Student: The target is the copper chaperone PCu(A)C from Alphaproteobacteria, possibly just one domain of it.

Target sequence: MIRAALFSLALIASPAFAQDDHSDEHHEEHEHEDHDEHVAQANGVRAIHAWANATDASGALVYVDIENGSDALVTLIGAETEIAATAEIVGLENTGGELTFTAIPALPIPAGADMVFAPNGLAIALSDLSAPLAEGEHFDLELEFETFHLDLEVEIESPTATQHSHAGHNH

Starting minibinder: LTFFRMPGNKELKKKLKKFMEEKFEEVKKKYKSLDLDLPFLYSEKKNSIWVFVFEPKNKEELFKKVKKEMKKYFDEFKKKIKQ

Computed backbone of the complex, before any changes:
């Protein structure tokens, strides 16, 4: 399952394929293992368990739980990734009975609030993917807030997943 | 998360916020839900006003009713400004 996408990602990343950033050079022991909860954090804001479905299409939706653990409102205004030409915050809008994804240019997240990006709700829409997303692989995504950035890693799940598989993973 | 949006600038956003807050107080009284916090945040960007509707914990059924009524008031405001 994972094979084909690995090949594509390696080519795009040039000889320094992204997965390699890589491997185990750390010898710095344990410090790295606790990070495998798939949690990224900056400025009191946490991005938890980011994921996307595997796909051969040119677009994809990324889901993530965002917790604003700071004491101030933060505003999410965008995202960037090397594997797609654009990344936008989107949400479902009902217009005249039709549901469509609509780009949200500025999404405020109150202090102490959780914002769940999940199927049929909020998502980060990637357009013009440089390669297929292969199950079991991952890629980097930068969340852009008005006053800071938050770098995270997106796990690629099965084409039919409806939630992150972390539930059994990090124990 | 739900959102409502309409065209408008910063000044119209202030008017919309005031209108929606007044209507929200009326709706809270209607459903005898005086402890329901303000579920709405407002932003304005690219000539659009956005109203974000946040669901409170443990009050999902009540909030569905409240949200439906607030959407009606939002549409009423939007229609009024169209004139």
């Amino acid at each position: 399952m994972i094979r084909a996408a690995l090949f594509s990602l390696a080519l795009i990343a040039s000889p320094a394929f992204a997965q390699d950033d890589h491997s185990d050079e750390h010898h710095e022991e344990h410090e790295h293992e606790d990070h495998d909860e798939h949690v990224a954090q900056a400025n009191g804001v946490r991005a938890i368990h980011a994921w996307a479905n595997a796909t051969d299409a040119s677009g994809a939706l990324v889901y993530v739980d965002i917790e604003n653990g700071s004491d101030a409102l933060v505003t999410l205004i965008g995202a960037e990734t090397e594997i797609a030409a654009t990344a936008e915050i989107v949400g479902l809008e009902n217009t005249g009975g039709e549901l469509t994804f609509t780009a949200i240019p500025a999404l405020p997240i109150p202090a102490g609030a959780d914002m769940v990006f999940a199927p049929n709700g909020l998502a980060i829409a990637l357009s013009d993917l440089s390669a297929p997303l292969a199950e079991g692989e991952h890629f980097d995504l930068e969340l852009e807030f008005e006053t800071f950035h938050l770098d995270l890693e997106v796990e690629i799940e099965s084409p039919t997943a409806t939630q992150h598989s972390h539930a059994g993973h990090n124990h | 998360l739900t959102f409502f949006r309409m065209p408008g600038n910063k000044e119209l956003k202030k008017k919309l916020k005031k209108f929606m807050e007044e209507k929200f107080e009326e709706v809270k009284k209607k459903y005898k839900s005086l402890d329901l916090d303000l579920p709405f945040l407002y932003s304005e960007k690219k000539n659009s006003i956005w109203v974000f509707v946040f669901e409170p914990k443990n009050k999902e059924e009540l909030f569905k009713k409240v949200k439906k009524e607030m959407k009606k008031y939002f549409d009423e405001f939007k229609k009024k400004i169209k004139q």

Tutor: Every structure and outcome here is a computed prediction, with no binding measurements behind it.

Student: What happens with L to M at position 1 and R to E at position 5 of the binder?

Tutor: Predicted affinity falls sharply. In the starting design, L1 rests against the target's M115 and L122, and R5, on the first strand, forms a salt bridge with the target's E93. The mutant has no reliable bound structure. Glutamate would probably repel E93, though the methionine may also contribute. The starting design remains the incumbent.

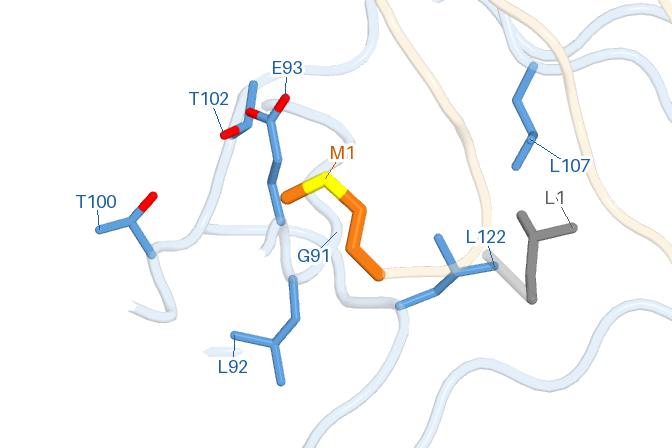
L to M at position 1, overlaid on the earlier pose near target L107 and L122, with the old side chain gray, the new one orange and target residues blue. These views use one predicted model apiece and draw its polar contacts as dashes; the description keeps to bonds found in a majority of the models.

Student: What about F to R at position 3 and K to M at position 45?

Tutor: This is expected to be a much weaker binder, and it is dropped. F3, on the first strand, lies against the target's G91, L92, E93 and I104, while the loop residue K45 touches target P105. No convincing complex emerges for the mutant. Arginine seems a poor substitute for a flat, nonpolar ring, but the two mutations cannot be separated here.

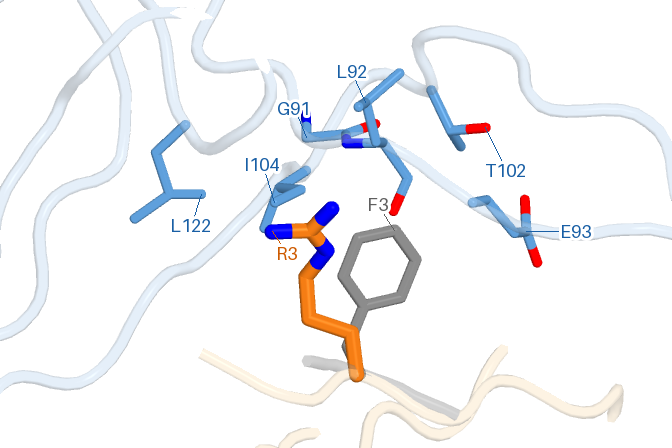
F to R at position 3, overlaid on the earlier pose near target G91, L92, E93 and I104.

Student: And K to R at position 45?

Tutor: Predicted affinity is essentially unchanged, so the incumbent stays. Arginine keeps the contact with target P105 and also reaches A106. Both side chains are long and positive, and the extra contact brings no evident benefit.

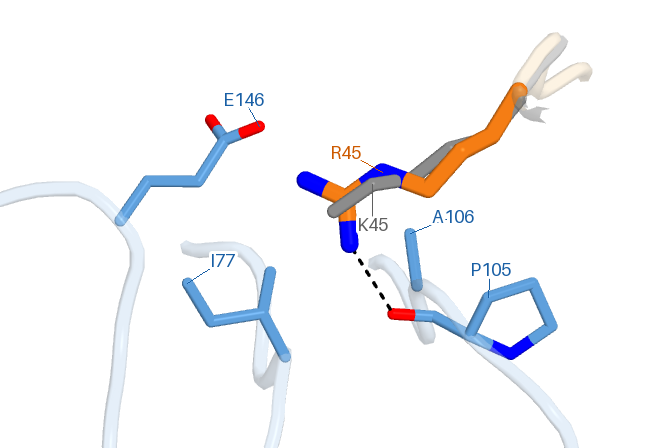
K to R at position 45, beside target P105 and A106.

Student: How does the binder fare with K to E at position 10 and F to V at position 40?

Tutor: Predicted affinity rises, and this mutant becomes the incumbent. Position 10 is in the first helix and position 40 in the second strand, and neither touches the target consistently, before or after. The contacts don't explain the gain or show which mutation supplies it.

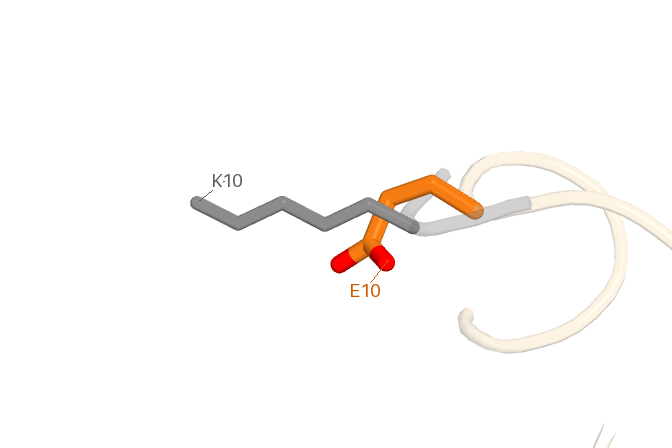
K to E at position 10, with no target residue near enough to draw.

Student: Suppose we take K to R at both positions 46 and 57?

Tutor: Expected binding stays about level, and neither is kept. Both are loop positions. R46 touches target P105, where the lysine had no stable contact, and R57 preserves the lysine's salt bridge with target D114. With the charges conserved, the interface apparently notices little.

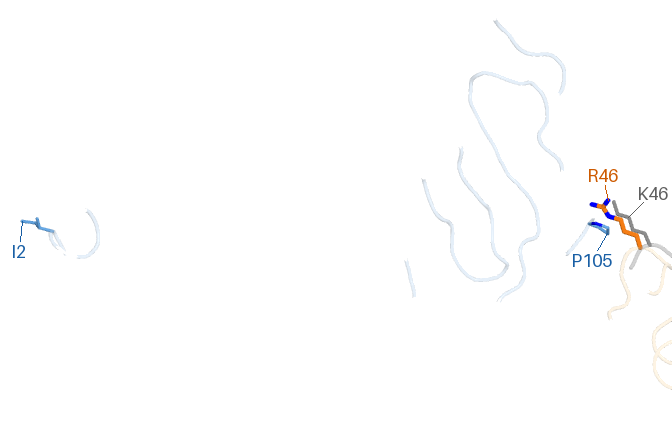
K to R at position 46, near target I2 and P105.

Student: What comes of F to E at position 3 with F to L at position 54?

Tutor: Predicted affinity drops steeply, and the incumbent stands. F3 covers the target patch around G91 and I104, while F54, on the third strand, meets target P108, P110 and M115. With both rings gone, the binder cannot be placed reliably. Glutamate puts a negative charge near target E93 and leucine offers less surface, so either could be responsible.

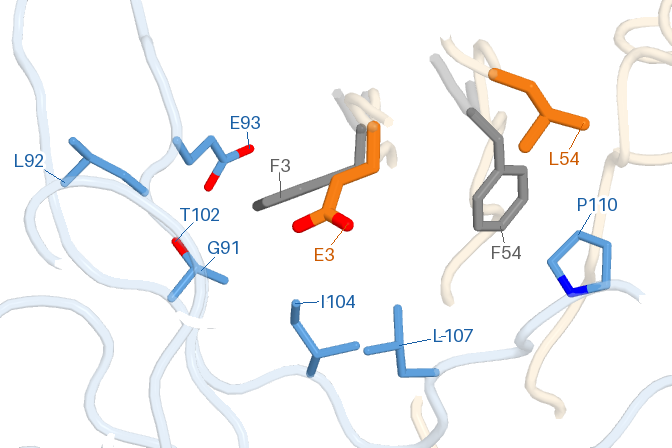
F to E at position 3 and F to L at position 54, overlaid on the earlier pose with target E93, I104 and P110.

Student: And L to Y at position 1 with F to L at position 52?

Tutor: A far weaker binder is expected, so both are discarded. L1 normally meets target M115 and L122, and F52, on the third strand, sits against the target's nonpolar I104, L107 and P108. The mutant's binding mode is uncertain. Tyrosine might crowd its site, or leucine might leave a gap where the ring was.

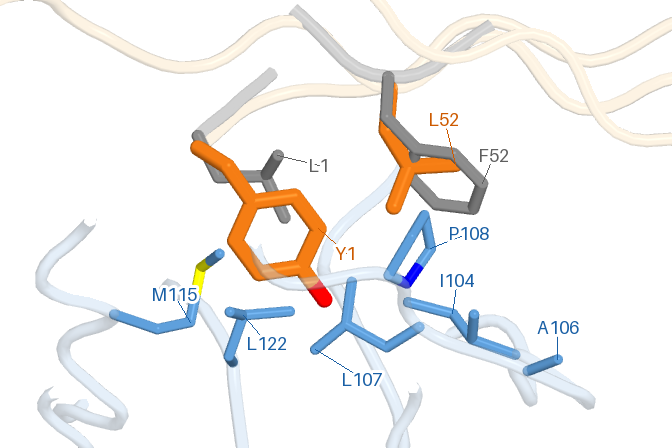
L to Y at position 1 and F to L at position 52, overlaid on the earlier pose with target I104, L107, P108, M115 and L122.

Student: What do F to Y at position 54 and K to N at position 57 do?

Tutor: They raise predicted affinity, and both carry forward. Y54 still lies against target P110 and M115, and now hydrogen bonds to the backbone of P108. Proline's backbone carbonyl can accept a bond from the hydroxyl that phenylalanine lacks. N57 gives up the salt bridge with target D114, so that pairing looks dispensable. The new hydrogen bond is a plausible source of the gain, but it isn't tested alone.

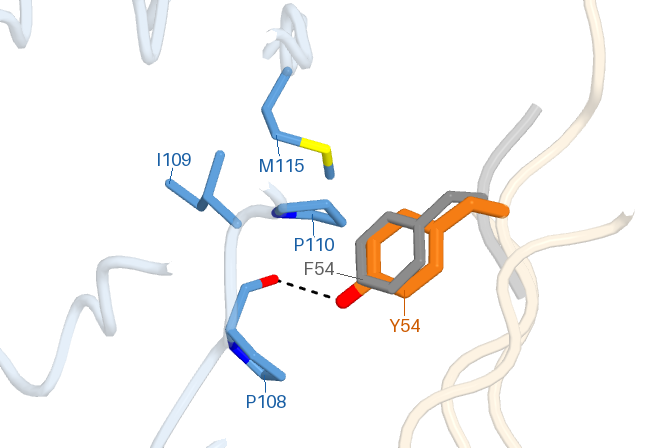
F to Y at position 54, beside target P108, P110 and M115.

Student: How about F to S at position 3 and Y to K at position 54?

Tutor: Predicted affinity falls a long way, and the incumbent holds. No dependable complex is modelled. Serine is too small to cover F3's patch, which in the incumbent includes target T102, and lysine brings a flexible, charged chain to Y54's site among prolines and methionine. Both changes could hurt.

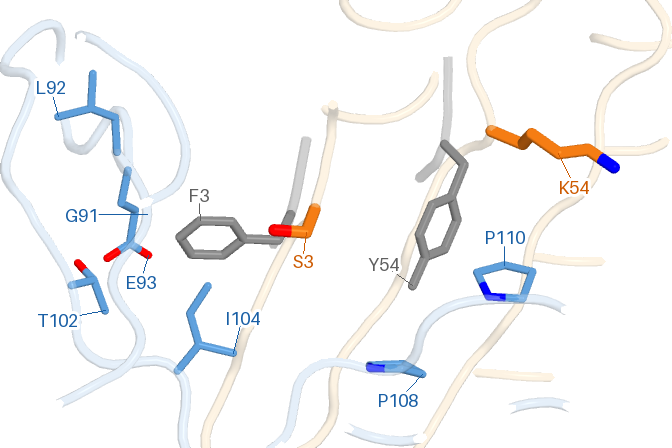
F to S at position 3 and Y to K at position 54, overlaid on the earlier pose with target G91, I104, P108 and P110.

Student: What does F to L at position 3 do by itself?

Tutor: The mutant is expected to be a weaker binder, and F3 stays. Leucine keeps target E93 and I104 but loses G91, L92 and T102. The binder's R5 also loses T102, while its K71 picks up target N94. This mutation isolates position 3, and suggests that being nonpolar is not enough. A broad ring probably fits better over glycine, which has no side chain to cover the backbone.

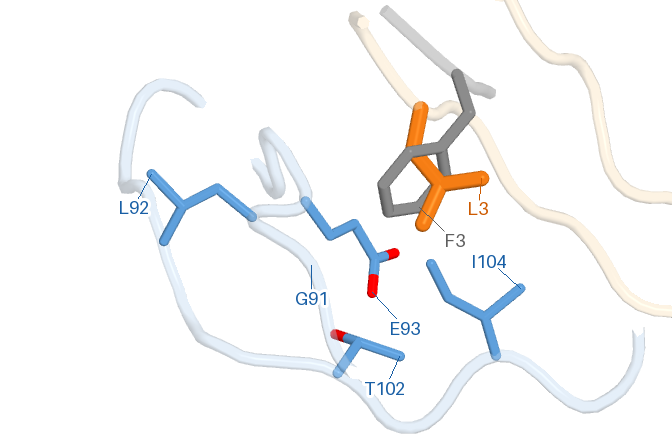
F to L at position 3, among target G91, L92, E93, T102 and I104.

Student: And P to V at position 39?

Tutor: Here a stronger binder is expected, and it takes over as the incumbent. The proline, on the second strand, has no lasting target contact, whereas valine nestles against target L73 and P108. Valine also suits strands better than proline does, which may help position its neighbors. The binder's D37 now touches target P110, and its S43 gains P105 as K45 loses it.

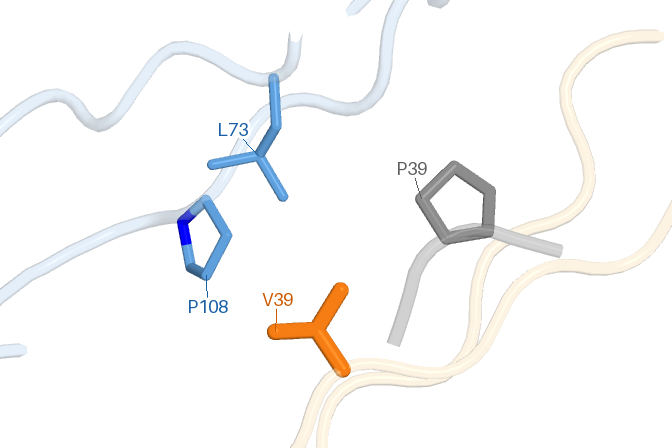
P to V at position 39, with the old binder overlaid on the new pose beside target L73 and P108.

Student: What follows from R to T at position 5 and W to Y at position 50?

Tutor: A large fall in predicted affinity follows, so neither is retained. R5 pairs with target E93 and touches T102, and W50, on the third strand, covers target I104 and P105. The mutant has no trustworthy placement. Threonine cannot make the salt bridge and tyrosine is smaller than tryptophan, but their shares of the loss are unknown.

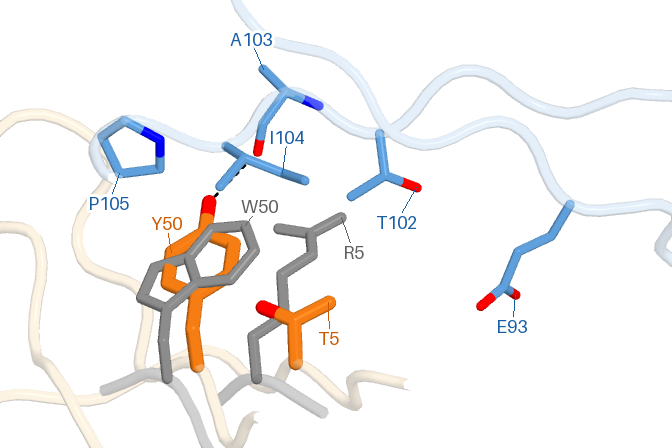
R to T at position 5 and W to Y at position 50, with target E93, T102, I104 and P105.

Student: What about L to V at position 1?

Tutor: Predicted affinity barely moves, and the incumbent keeps its leucine. L1 here touches target L107 and L122, while valine touches M115 and L122. This end of the chain seems to accept either branched, nonpolar side chain.

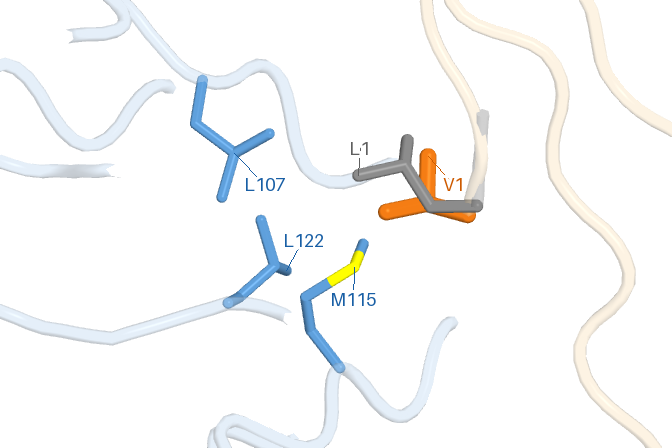
L to V at position 1, near target L107, M115 and L122.

Student: And S to T at position 43 with Y to M at position 54?

Tutor: Expect a much weaker binder, leaving the incumbent in place. On the second strand, T43 touches target P105 just as serine does. M54 still meets target P108 and P110, but loses the backbone hydrogen bond and the M115 contact, and the binder's L1 loses target L122. That points toward position 54, without clearing the threonine.

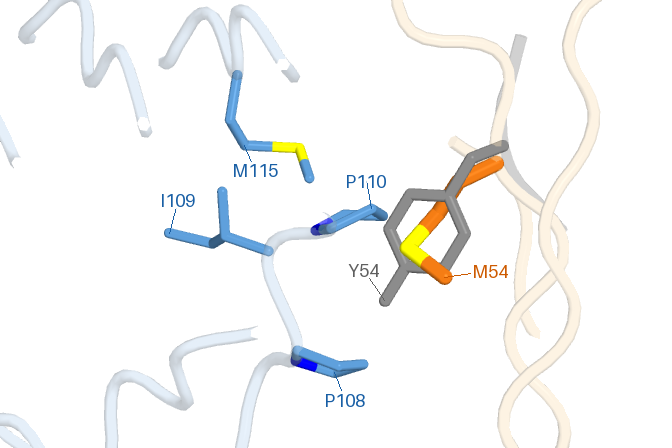
Y to M at position 54, beside target P108, P110 and M115.

Student: What if Y to M at position 54 is paired with W to V at position 50?

Tutor: Predicted affinity again falls heavily, and the mutant is set aside. This time its bound position is unresolved. Valine is probably too short to replace tryptophan over target I104 and P105, and methionine lacks tyrosine's ring and hydroxyl. Two poor predictions sharing M54 strengthen the suspicion against it, and leave valine's own cost unclear.

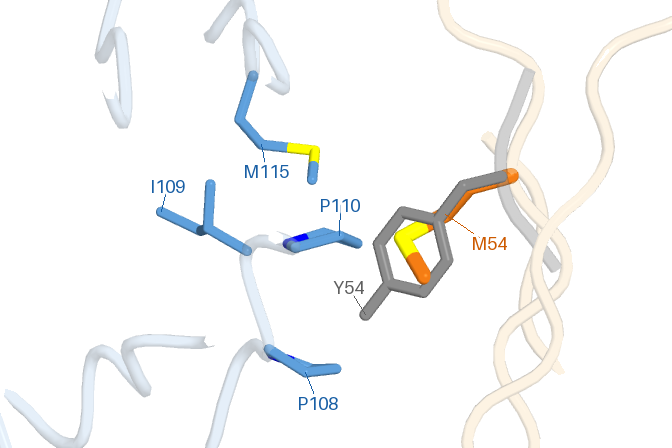
Y to M at position 54, overlaid on the earlier pose near target P108, P110 and M115.

Student: How does P to F at position 56 fare?

Tutor: Predicted affinity rises, making this the new incumbent. The proline, in the loop after the third strand, makes no regular contact, while phenylalanine reaches target A113. The ring probably extends the nonpolar interface over that small side chain, though removing proline could also relax the loop.

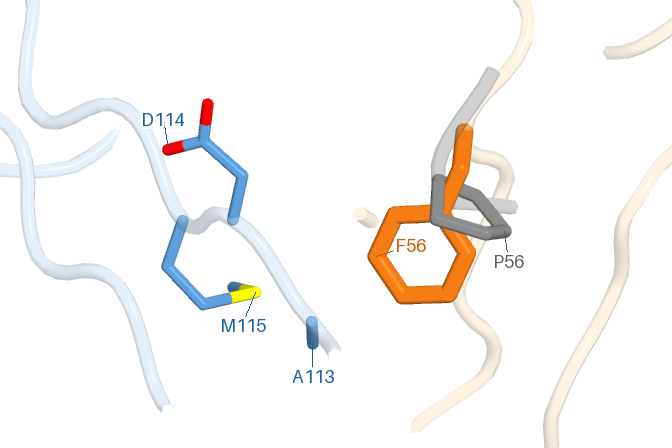
P to F at position 56, near target A113, D114 and M115.

Student: And K to E at position 14?

Tutor: Expected affinity is much the same, so it is not adopted. Neither residue at this position in the first helix has a steady target contact, which fits the charge reversal mattering little.

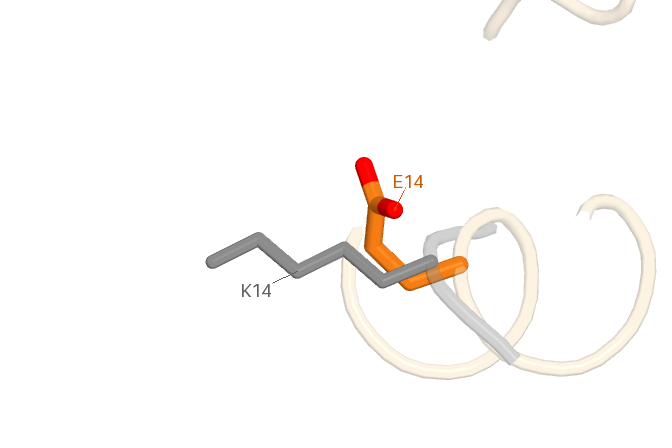
K to E at position 14, with no target residue near enough to draw.

Student: Which design is best overall?

Tutor: The incumbent, carrying E10, V39, V40, Y54, F56 and N57. It is expected to be a much stronger binder than the start, and its interface is confidently modelled.

Final sequence: LTFFRMPGNEELKKKLKKFMEEKFEEVKKKYKSLDLDLVVLYSEKKNSIWVFVYEFNNKEELFKKVKKEMKKYFDEFKKKIKQ

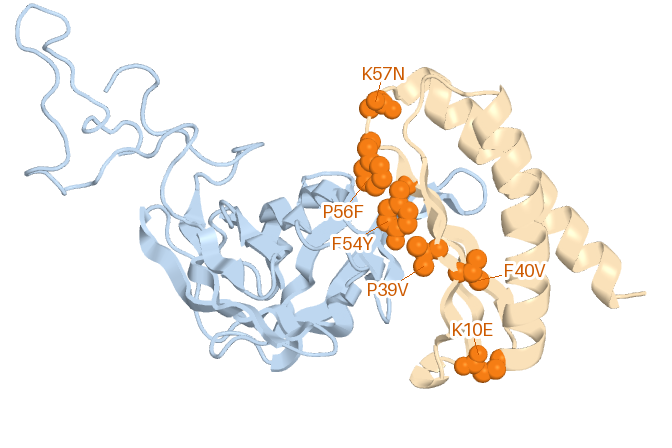
The final complex, with the target pale blue, the binder pale orange and side chains that differ from the start as orange spheres.

Student: So what does this target want from a binder?

Tutor: The predictions favor binder strands that lay broad aromatic side chains on a largely nonpolar, proline-rich surface. F3 covers target G91, E93, T102 and I104, W50 covers I104 and P105, and F52 covers I104, L107 and P108. Y54 adds a ring against P110 and M115 and a hydrogen bond to the P108 backbone. R5 supplies a positive partner for target E93. Among these, only position 3 is tested alone, so the case for the others rests on contacts and paired mutations.

Around that core, the predictions favor valine at position 39 against target L73 and P108, phenylalanine at position 56 against A113, and leucine or valine at position 1 against L122. Swapping lysine for arginine in the loops offers little, and the salt bridge to target D114 appears optional. The changes to avoid are those accompanying the predicted losses: replacing the core aromatics with smaller or charged side chains, and removing or reversing the positive charge facing E93.